Scientist: The target is phosphoenolpyruvate carboxylase from Gammaproteobacteria.

Target sequence: QDNCQQNLPLHIAPVRFASWMGGDRDGNPNVTHQITQEVLWLSRWQAADLYLRDIENLRWELSIQSCSEEMVQAIGSPHPEPYREYLRATRERLKATRHWLAQRLQGLEADDSNVIKSKDELLQPLLLCYRSLIDSNLPEIANGQLLDFFYRVNCFGIVLL

Starting minibinder: SSIAEILAEMNELLEDLAKRAKSSDDEEDIEILLISMKILKRLIAALQKINAEEEERERERRR

Here is the predicted structure of the unmutated complex.
């Protein structure tokens, strides 16, 4: 499959189950359409859940005031904690995505207007933070947890398989 | 690789979700975790049935 630079998370078991089912298990009465669908949605739910935890950790860690002019423009004004403020929107979209997936798992219709629908929608905010930290002469911070998270999102996405 | 490894990982996930649901003080978070646990339990049971069928086929093949 994909050879990412980062180690794969050990707790993406639904993805491994989905991959296994995609092999030569066609016709097995226990591999139903409902099970297939639930595995795919649960995989996406787990990815969103893990990224939400990653975003909260980043927001907690990035209590830095120094930022690029690009970041100020993205927020709309100077801010004492620009990274925390900027990533607030991403956090809310991850919460909405996780909630939407939980509703779908229950067989309910749910509003998807704030749902993250591609990995680029996660990657772009992280890239802006990265550029801002480099511009602020903070490469050790940029190349820490932020870069690790970026690579995980790039490798696993939020729309799996 | 093997169904047994996938089952072990799914059970580990289930235990993690259960611990988080017990320790959380956010009612919305608890509700979402419980929904996911319910589905995961159903999937574990389904995979256990598939695994039992595969083991039976292996034994028949060795005859």
């Amino acid at each position: 499959q994909d050879n990412c630079q980062q180690n794969l998370p050990l707790h993406i078991a639904p993805v491994r189950f989905a991959s296994w089912m995609g092999g030569d298990r066609d016709g097995n009465p226990n591999v139903t359409h409902q099970i297939t669908q639930e595995v795919l949605w649960l995989s996406r739910w787990q990815a969103a859940d893990l990224y939400l935890r990653d975003i909260e950790n980043l927001r907690w860690e990035l209590s830095i005031q120094s930022c690029s002019e690009e970041m100020v423009q993205a927020i709309g004004s100077p801010h004492p904690e620009p990274y925390r403020e900027y990533l607030r929107a991403t956090r809310e979209r991850l919460k909405a995505t996780r909630h939407w997936l939980a509703q779908r798992l229950q067989g309910l219709e749910a509003d998807d207007s704030n749902v993250i629908k591609s990995k680029d929608e996660l990657l772009q905010p992280l890239l802006l933070c990265y550029r801002s930290l480099i511009d602020s002469n903070l490469p050790e911070i940029a190349n820490g947890q932020l870069l690790d998270f970026f690579y995980r999102v790039n490798c696993f996405g939020i729309v799996l398989l | 690789s093997s169904i047994a490894e996938i089952l072990a990982e799914m059970n580990e996930l289930l235990e993690d979700l259960a611990k988080r649901a017990k320790s959380s003080d956010d009612e919305e978070d608890i509700e979402i975790l419980l929904i996911s646990m319910k589905i995961l339990k159903r999937l574990i049971a389904a995979l256990q049935k598939i695994n039992a069928e595969e083991e039976e086929r292996e034994r028949e093949r060795r005859r």

All structures and outcomes here are computed predictions, untested by experiment.

What happens with p.Glu5Arg + p.Glu28Trp + p.Glu53Asp in the binder?

Colleague: Computed binding goes down sharply, and no reliable pose emerges. Originally, Glu5 on the binder's first helix forms a salt bridge with the target's Arg16, while Glu53 on the second hydrogen-bonds to the target's Asn30. Arginine facing arginine could repel, but the new contacts are unknown.

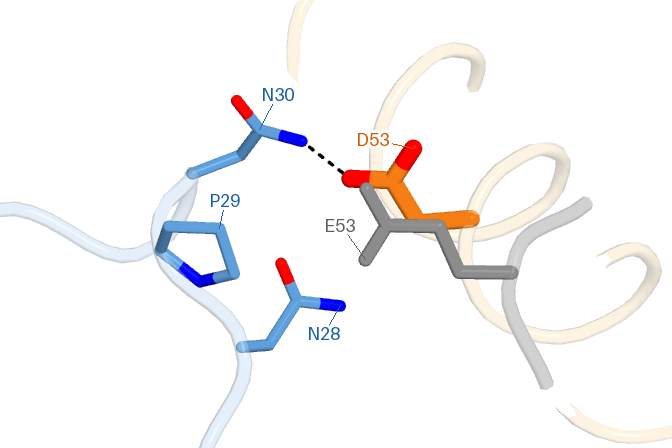
The p.Glu53Asp replacement near the target's Asn28, Pro29 and Asn30, with the old side chain gray, the new one orange and target residues blue. The close-ups each come from a single predicted structure, whose polar contacts are dashed; the text counts only contacts that most of the models share.

Scientist: What about p.Glu9Tyr + p.Glu54Ile?

Colleague: Computed binding is essentially unchanged, so the start remains the incumbent. Tyr9 keeps packing against the target's Arg16, with a hydrogen bond replacing the salt bridge. Ile54 gives up a bridge to the target's Arg25, and the pose shifts. Those two charge pairs appear dispensable.

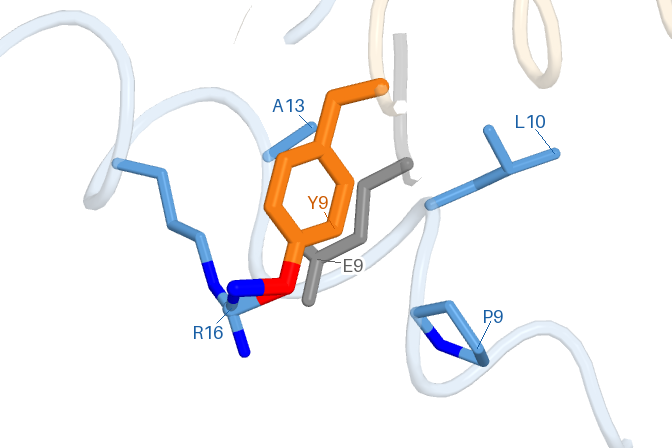
The p.Glu9Tyr replacement beside the target's Ala13 and Arg16.

Scientist: And p.Leu17Ala + p.Leu43Lys?

Colleague: This mutant is far inferior by the score and has no trustworthy pose. In the incumbent, Leu17 rests on the target's Trp45, and Leu43 sits among the target's Phe17, Ile35, Glu38 and Val39. Trimming one leucine and putting a charge into the other's mostly greasy site could both be costly.

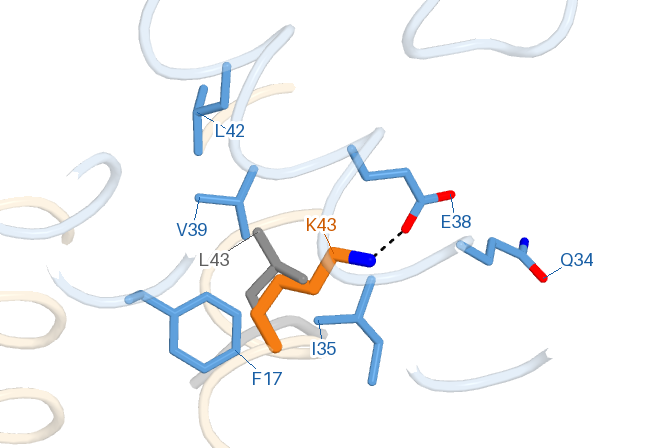
The p.Leu43Lys replacement among the target's Phe17, Ile35, Glu38 and Val39.

Scientist: How does p.Ser2Glu + p.Leu43Val fare?

Colleague: It is predicted to stabilize the complex and becomes the incumbent. Glu2, at the start of the first helix, brushes the target's Arg16 and Trp20, where serine had no steady contact. Val43 keeps the target's Phe17 and Val39 but releases Ile35 and Glu38. The binder's Met10 gains the target's Pro14, and its Ile50 gains the target's Phe17. The smaller valine may let the helices settle, though Glu2 could contribute.

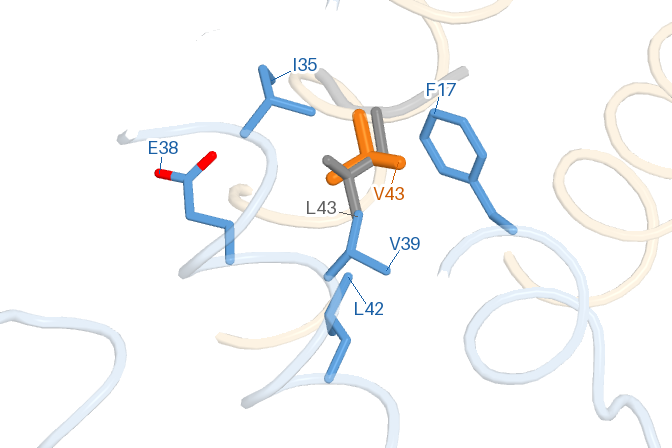
The p.Leu43Val replacement near the target's Phe17 and Val39.

Scientist: What comes of p.Leu13Trp + p.Asp29Glu?

Colleague: Computed binding goes down. Leu13, midway along the first helix, touches the target's Pro14 and Gln46, and tryptophan adds the target's His11 and Leu42. Binder position 29 switches its salt bridge from the target's Arg98 to Arg53, and the binder's Ile50 leaves the target's Phe17. Wider contact in one place may disturb the fit elsewhere.

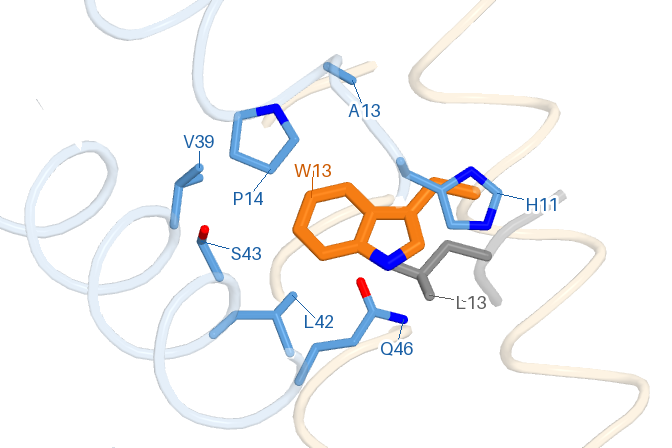
The p.Leu13Trp replacement with the target's His11, Pro14, Leu42 and Gln46.

Scientist: And p.Leu13Trp + p.Val43Ile?

Colleague: By the score, it is inferior to the incumbent. Trp13 now adds the target's Leu42 and Trp45, but Ile43 trades the target's Phe17 for Glu38. The binder's Met10 and Ile50 lose that phenylalanine too. Both Trp13 mutants lose packing there, suggesting the ring is too bulky, although neither tests it alone.

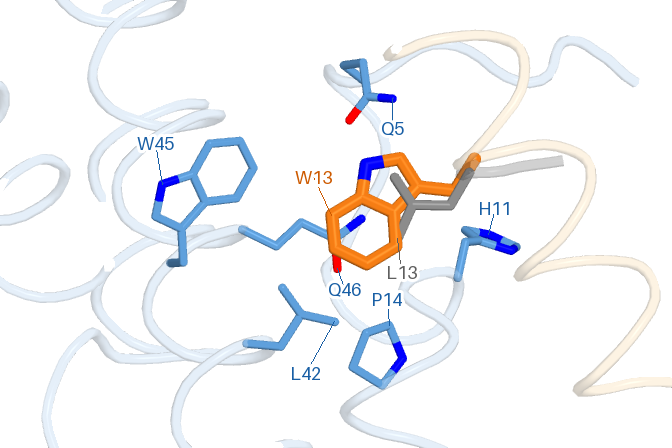
The p.Leu13Trp replacement with the target's Pro14, Leu42, Trp45 and Gln46.

Scientist: What does p.Met10Leu + p.Leu13Gly do?

Colleague: It is predicted to destabilize the complex severely. Met10 spans the target's Ala13, Pro14 and Phe17, whereas leucine reaches only Ala13. Gly13 makes no lasting contact, and the binder's Leu17 comes off the target's Trp45. Glycine also tends to weaken helices, which may compound the lost packing.

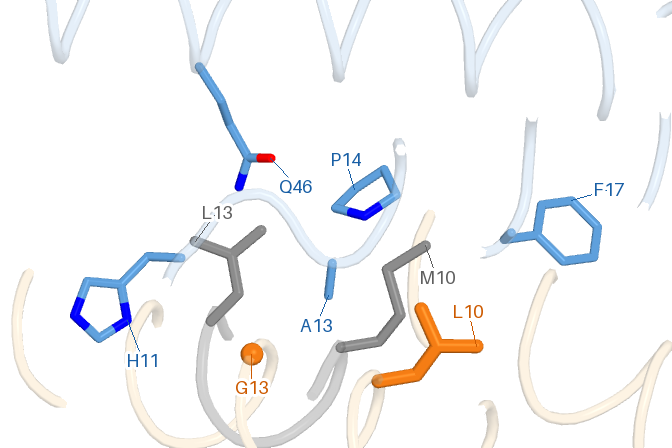
The p.Met10Leu and p.Leu13Gly replacements near the target's Ala13, Pro14, Phe17 and Gln46.

Scientist: On the second helix, what about p.Ile32Phe + p.Ile39Val?

Colleague: Computed binding goes down a long way. Phe32 retains the target's His99 and Ala102 but loses isoleucine's contacts with the target's Trp45 and Arg98. Val39 keeps the target's Leu105 and drops Glu38. The binder's Leu33 also leaves the target's Trp45, so the rigid ring may fit poorly here.

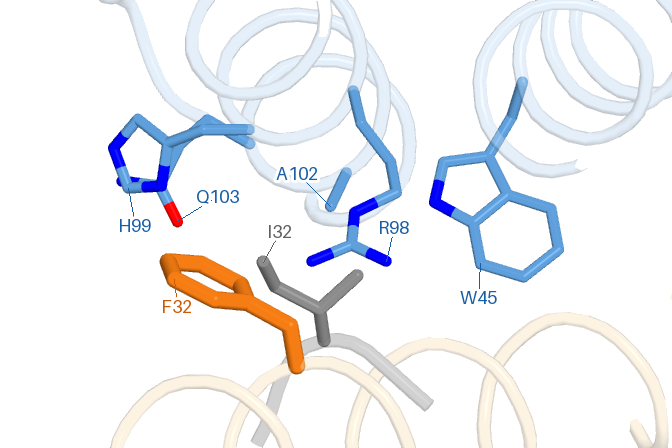
The p.Ile32Phe replacement near the target's Trp45, Arg98, His99 and Ala102.

Scientist: What of p.Ile3Gly + p.Glu28Met + p.Glu53Lys?

Colleague: It ties by the score, and the incumbent stays. Gly3 keeps little of isoleucine's contact with the target's Trp20, but the binder's Glu2 and Ile6 take up that ring, perhaps compensating. Met28 lies against the target's His99 instead of hydrogen-bonding to it. Lys53 exchanges a hydrogen bond to the target's Asn30 for packing on the target's Asn28 and Pro29. These outlying positions seem tolerant.

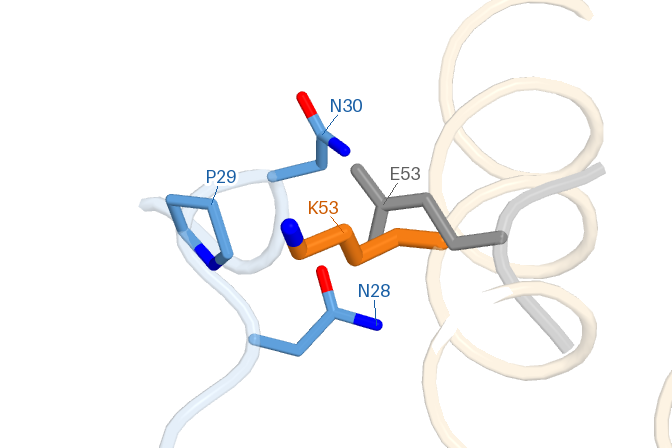
The p.Glu53Lys replacement beside the target's Asn28, Pro29 and Asn30.

Scientist: How about p.Glu9Asp + p.Ile39Ala + p.Ala46Val?

Colleague: Computed binding goes up, making this the incumbent. Asp9 preserves the salt bridge to the target's Arg16 and packs against the target's Ala13. Ala39 keeps the target's Leu105 and swaps Glu38 for Leu42. Val46 adds the target's loop residue Asn30 to alanine's contact with the target's Ile35. Redistributing bulk along the second helix may improve the fit, but the credit cannot be divided.

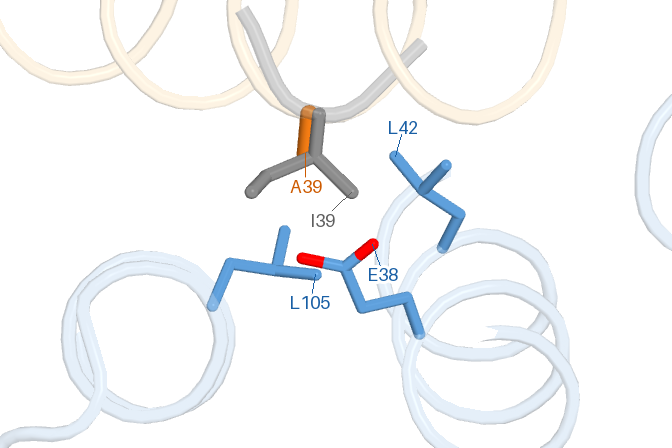
The p.Ile39Ala replacement near the target's Glu38, Leu42 and Leu105.

Scientist: And p.Ile35Val + p.Leu40Phe + p.Arg42Tyr?

Colleague: The mutant is markedly inferior by the score. Val35 retains the target's Ala102 and Gln106, and Phe40 meets the target's Leu42 and Trp45 where leucine made little contact. Tyr42 lies against the target's Ile35 and Glu38, but forfeits arginine's salt bridge to Glu38 and hydrogen bond to the target's Leu105 backbone. The added packing may not repay that loss.

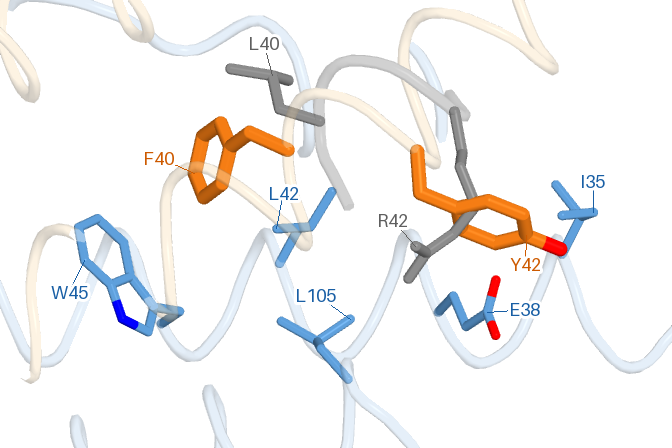
The p.Arg42Tyr and p.Leu40Phe replacements with the target's Ile35, Glu38, Leu42, Trp45 and Leu105.

Scientist: What happens with p.Ile6Leu + p.Glu53Thr?

Colleague: The pair is predicted to destabilize the complex. Leu6 holds the target's Arg16 and Phe17 but misses Trp20, and the binder's Met10 and Leu13 leave the target's Pro14. Thr53 touches the target's Asn28 instead of bonding to Asn30. The Lys53 mutant loses that bond without a net penalty, so altered first-helix packing seems the likelier cause.

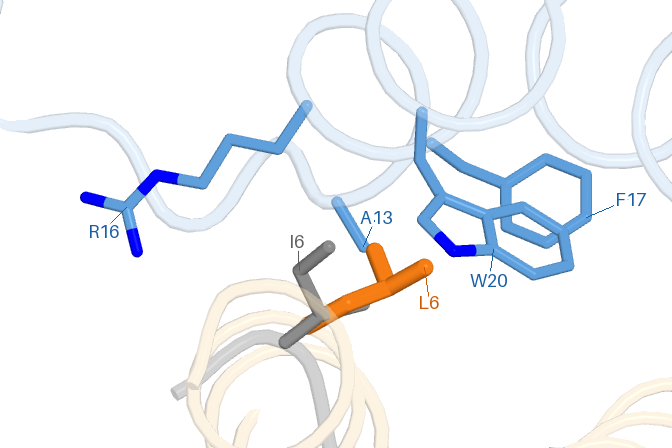
The p.Ile6Leu replacement beside the target's Arg16, Phe17 and Trp20.

Scientist: What about p.Ile35Leu + p.Arg42Tyr?

Colleague: Computed binding goes down steeply. Leu35 keeps the target's Ala102 and Gln106, even adding a backbone hydrogen bond to the latter. Tyr42 again sacrifices arginine's links to the target's Glu38 and Leu105. Two large drops share this tyrosine, which points to the binder's Arg42 as an anchor, though position 35 changes in both.

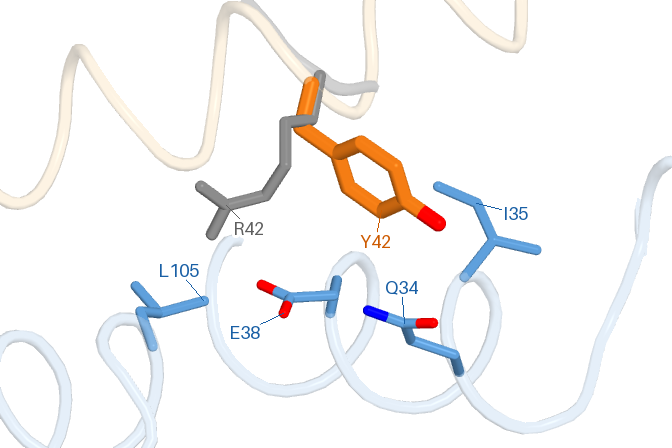
The p.Arg42Tyr replacement near the target's Ile35, Glu38 and Leu105.

Scientist: And p.Glu2Pro + p.Ala39Thr + p.Ile50Trp?

Colleague: It comes out inferior by the score. Pro2 still touches the target's Trp20, and Thr39 adds the target's Glu38. Trp50, late in the second helix, keeps the target's Trp20 but trades Phe17 and Asn30 for Asn28 and Val31 in the target's loop. The binder's Val43 also loses the target's Phe17, so the hydrophobic cluster may be loosening.

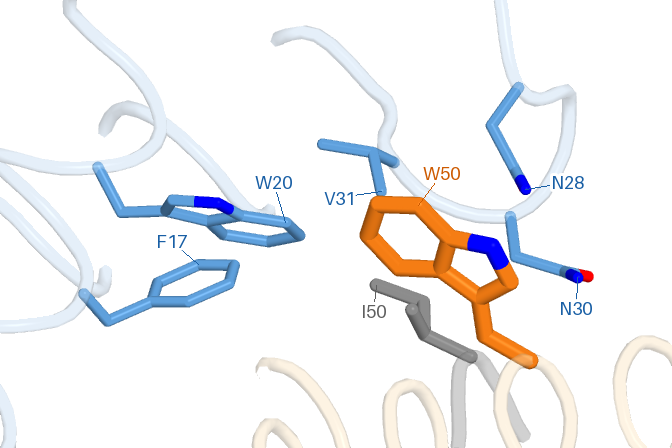
The p.Ile50Trp replacement among the target's Phe17, Trp20, Asn28, Asn30 and Val31.

Scientist: How does p.Asp29Gly + p.Ile50Tyr do?

Colleague: It is predicted to destabilize the complex greatly. Gly29 loses the salt bridge to the target's Arg98. Tyr50 touches the target's Trp20 and Asn28 but, like tryptophan, abandons Phe17 and Asn30. Aromatics seem ill suited here, and the missing bridge may deepen the loss.

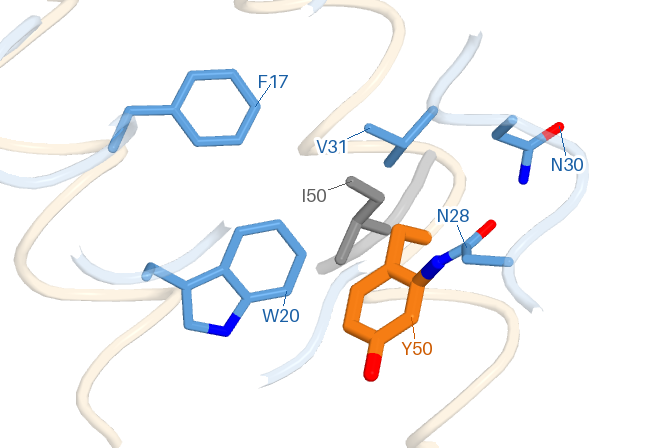
The p.Ile50Tyr replacement near the target's Phe17, Trp20, Asn28 and Asn30.

Scientist: What about p.Val46Leu + p.Leu47Gln?

Colleague: Computed binding goes down heavily, and the binder changes position. Leu46 moves from the target's Asn30 and Ile35 to its Trp20 and Met21. Polar Gln47 loses leucine's contact with the target's Phe17, and the binder's Asp9 no longer bridges to the target's Arg16. Extra length or lost hydrophobicity could drive the shift.

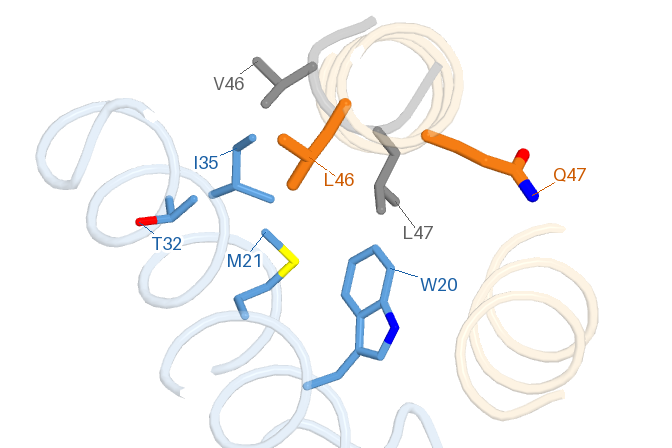
The p.Val46Leu and p.Leu47Gln replacements near the target's Trp20, Met21 and Ile35, with the old binder laid onto the new pose.

Scientist: And p.Asp29Glu + p.Ser36Ala?

Colleague: This mutant is superior by the score and becomes the incumbent. Glu29 keeps the bridge to the target's Arg98, though it approaches the target's like-charged Asp49. Ala36 still packs against the target's Trp45, without serine's hydrogen bond. The contacts do not explain the gain, although both new residues favor helices more than the old ones.

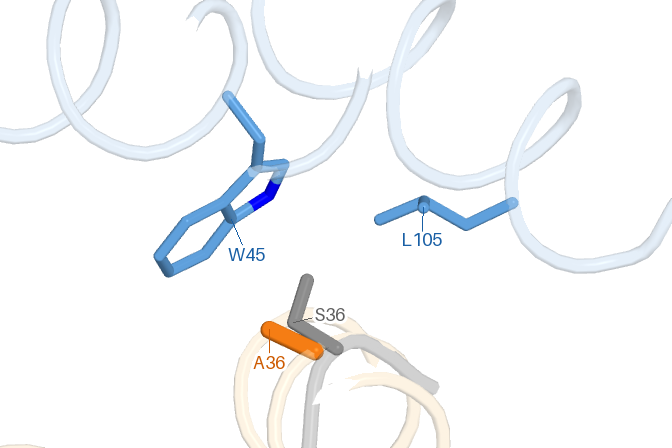
The p.Ser36Ala replacement near the target's Trp45 and Leu105.

Scientist: Which design is best overall?

Colleague: That last one, which is far superior to the start by the score and has a confidently predicted interface. It carries p.Ser2Glu + p.Glu9Asp + p.Asp29Glu + p.Ser36Ala + p.Ile39Ala + p.Leu43Val + p.Ala46Val.

Final sequence: SEIAEILADMNELLEDLAKRAKSSDDEEEIEILLIAMKALKRVIAVLQKINAEEEERERERRR

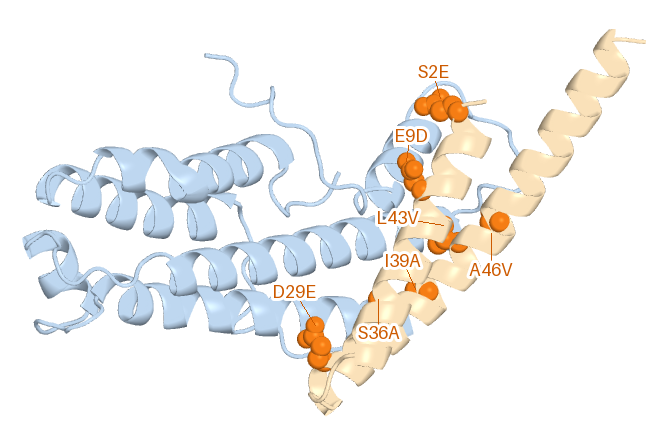
The whole final complex, with the target pale blue, the binder pale orange and side chains that differ from the start as orange spheres.

Scientist: What does this target want from a binder?

Colleague: The predictions favor nonpolar, nonaromatic side chains around two of the target's aromatic rings. Its Phe17 takes the binder's Ile6, Met10, Val43, Leu47 and Ile50, and its Trp45 takes the binder's Leu17, Ile32, Leu33 and Ala36. They also favor leucine at binder position 13, alanine at 39 and valine at 46.

Among charges, they favor the binder's Arg42 facing the target's Glu38, an acid at 29 facing the target's Arg98, and probably Glu5 facing the target's Arg16. Binder positions 3, 9, 28, 53 and 54 look more flexible.

They disfavor aromatics at binder positions 13, 32, 42 and 50, glycine at 13 or 29, and polar or charged side chains at 43 or 47. Every mutant combines replacements, so each of these preferences is an inference.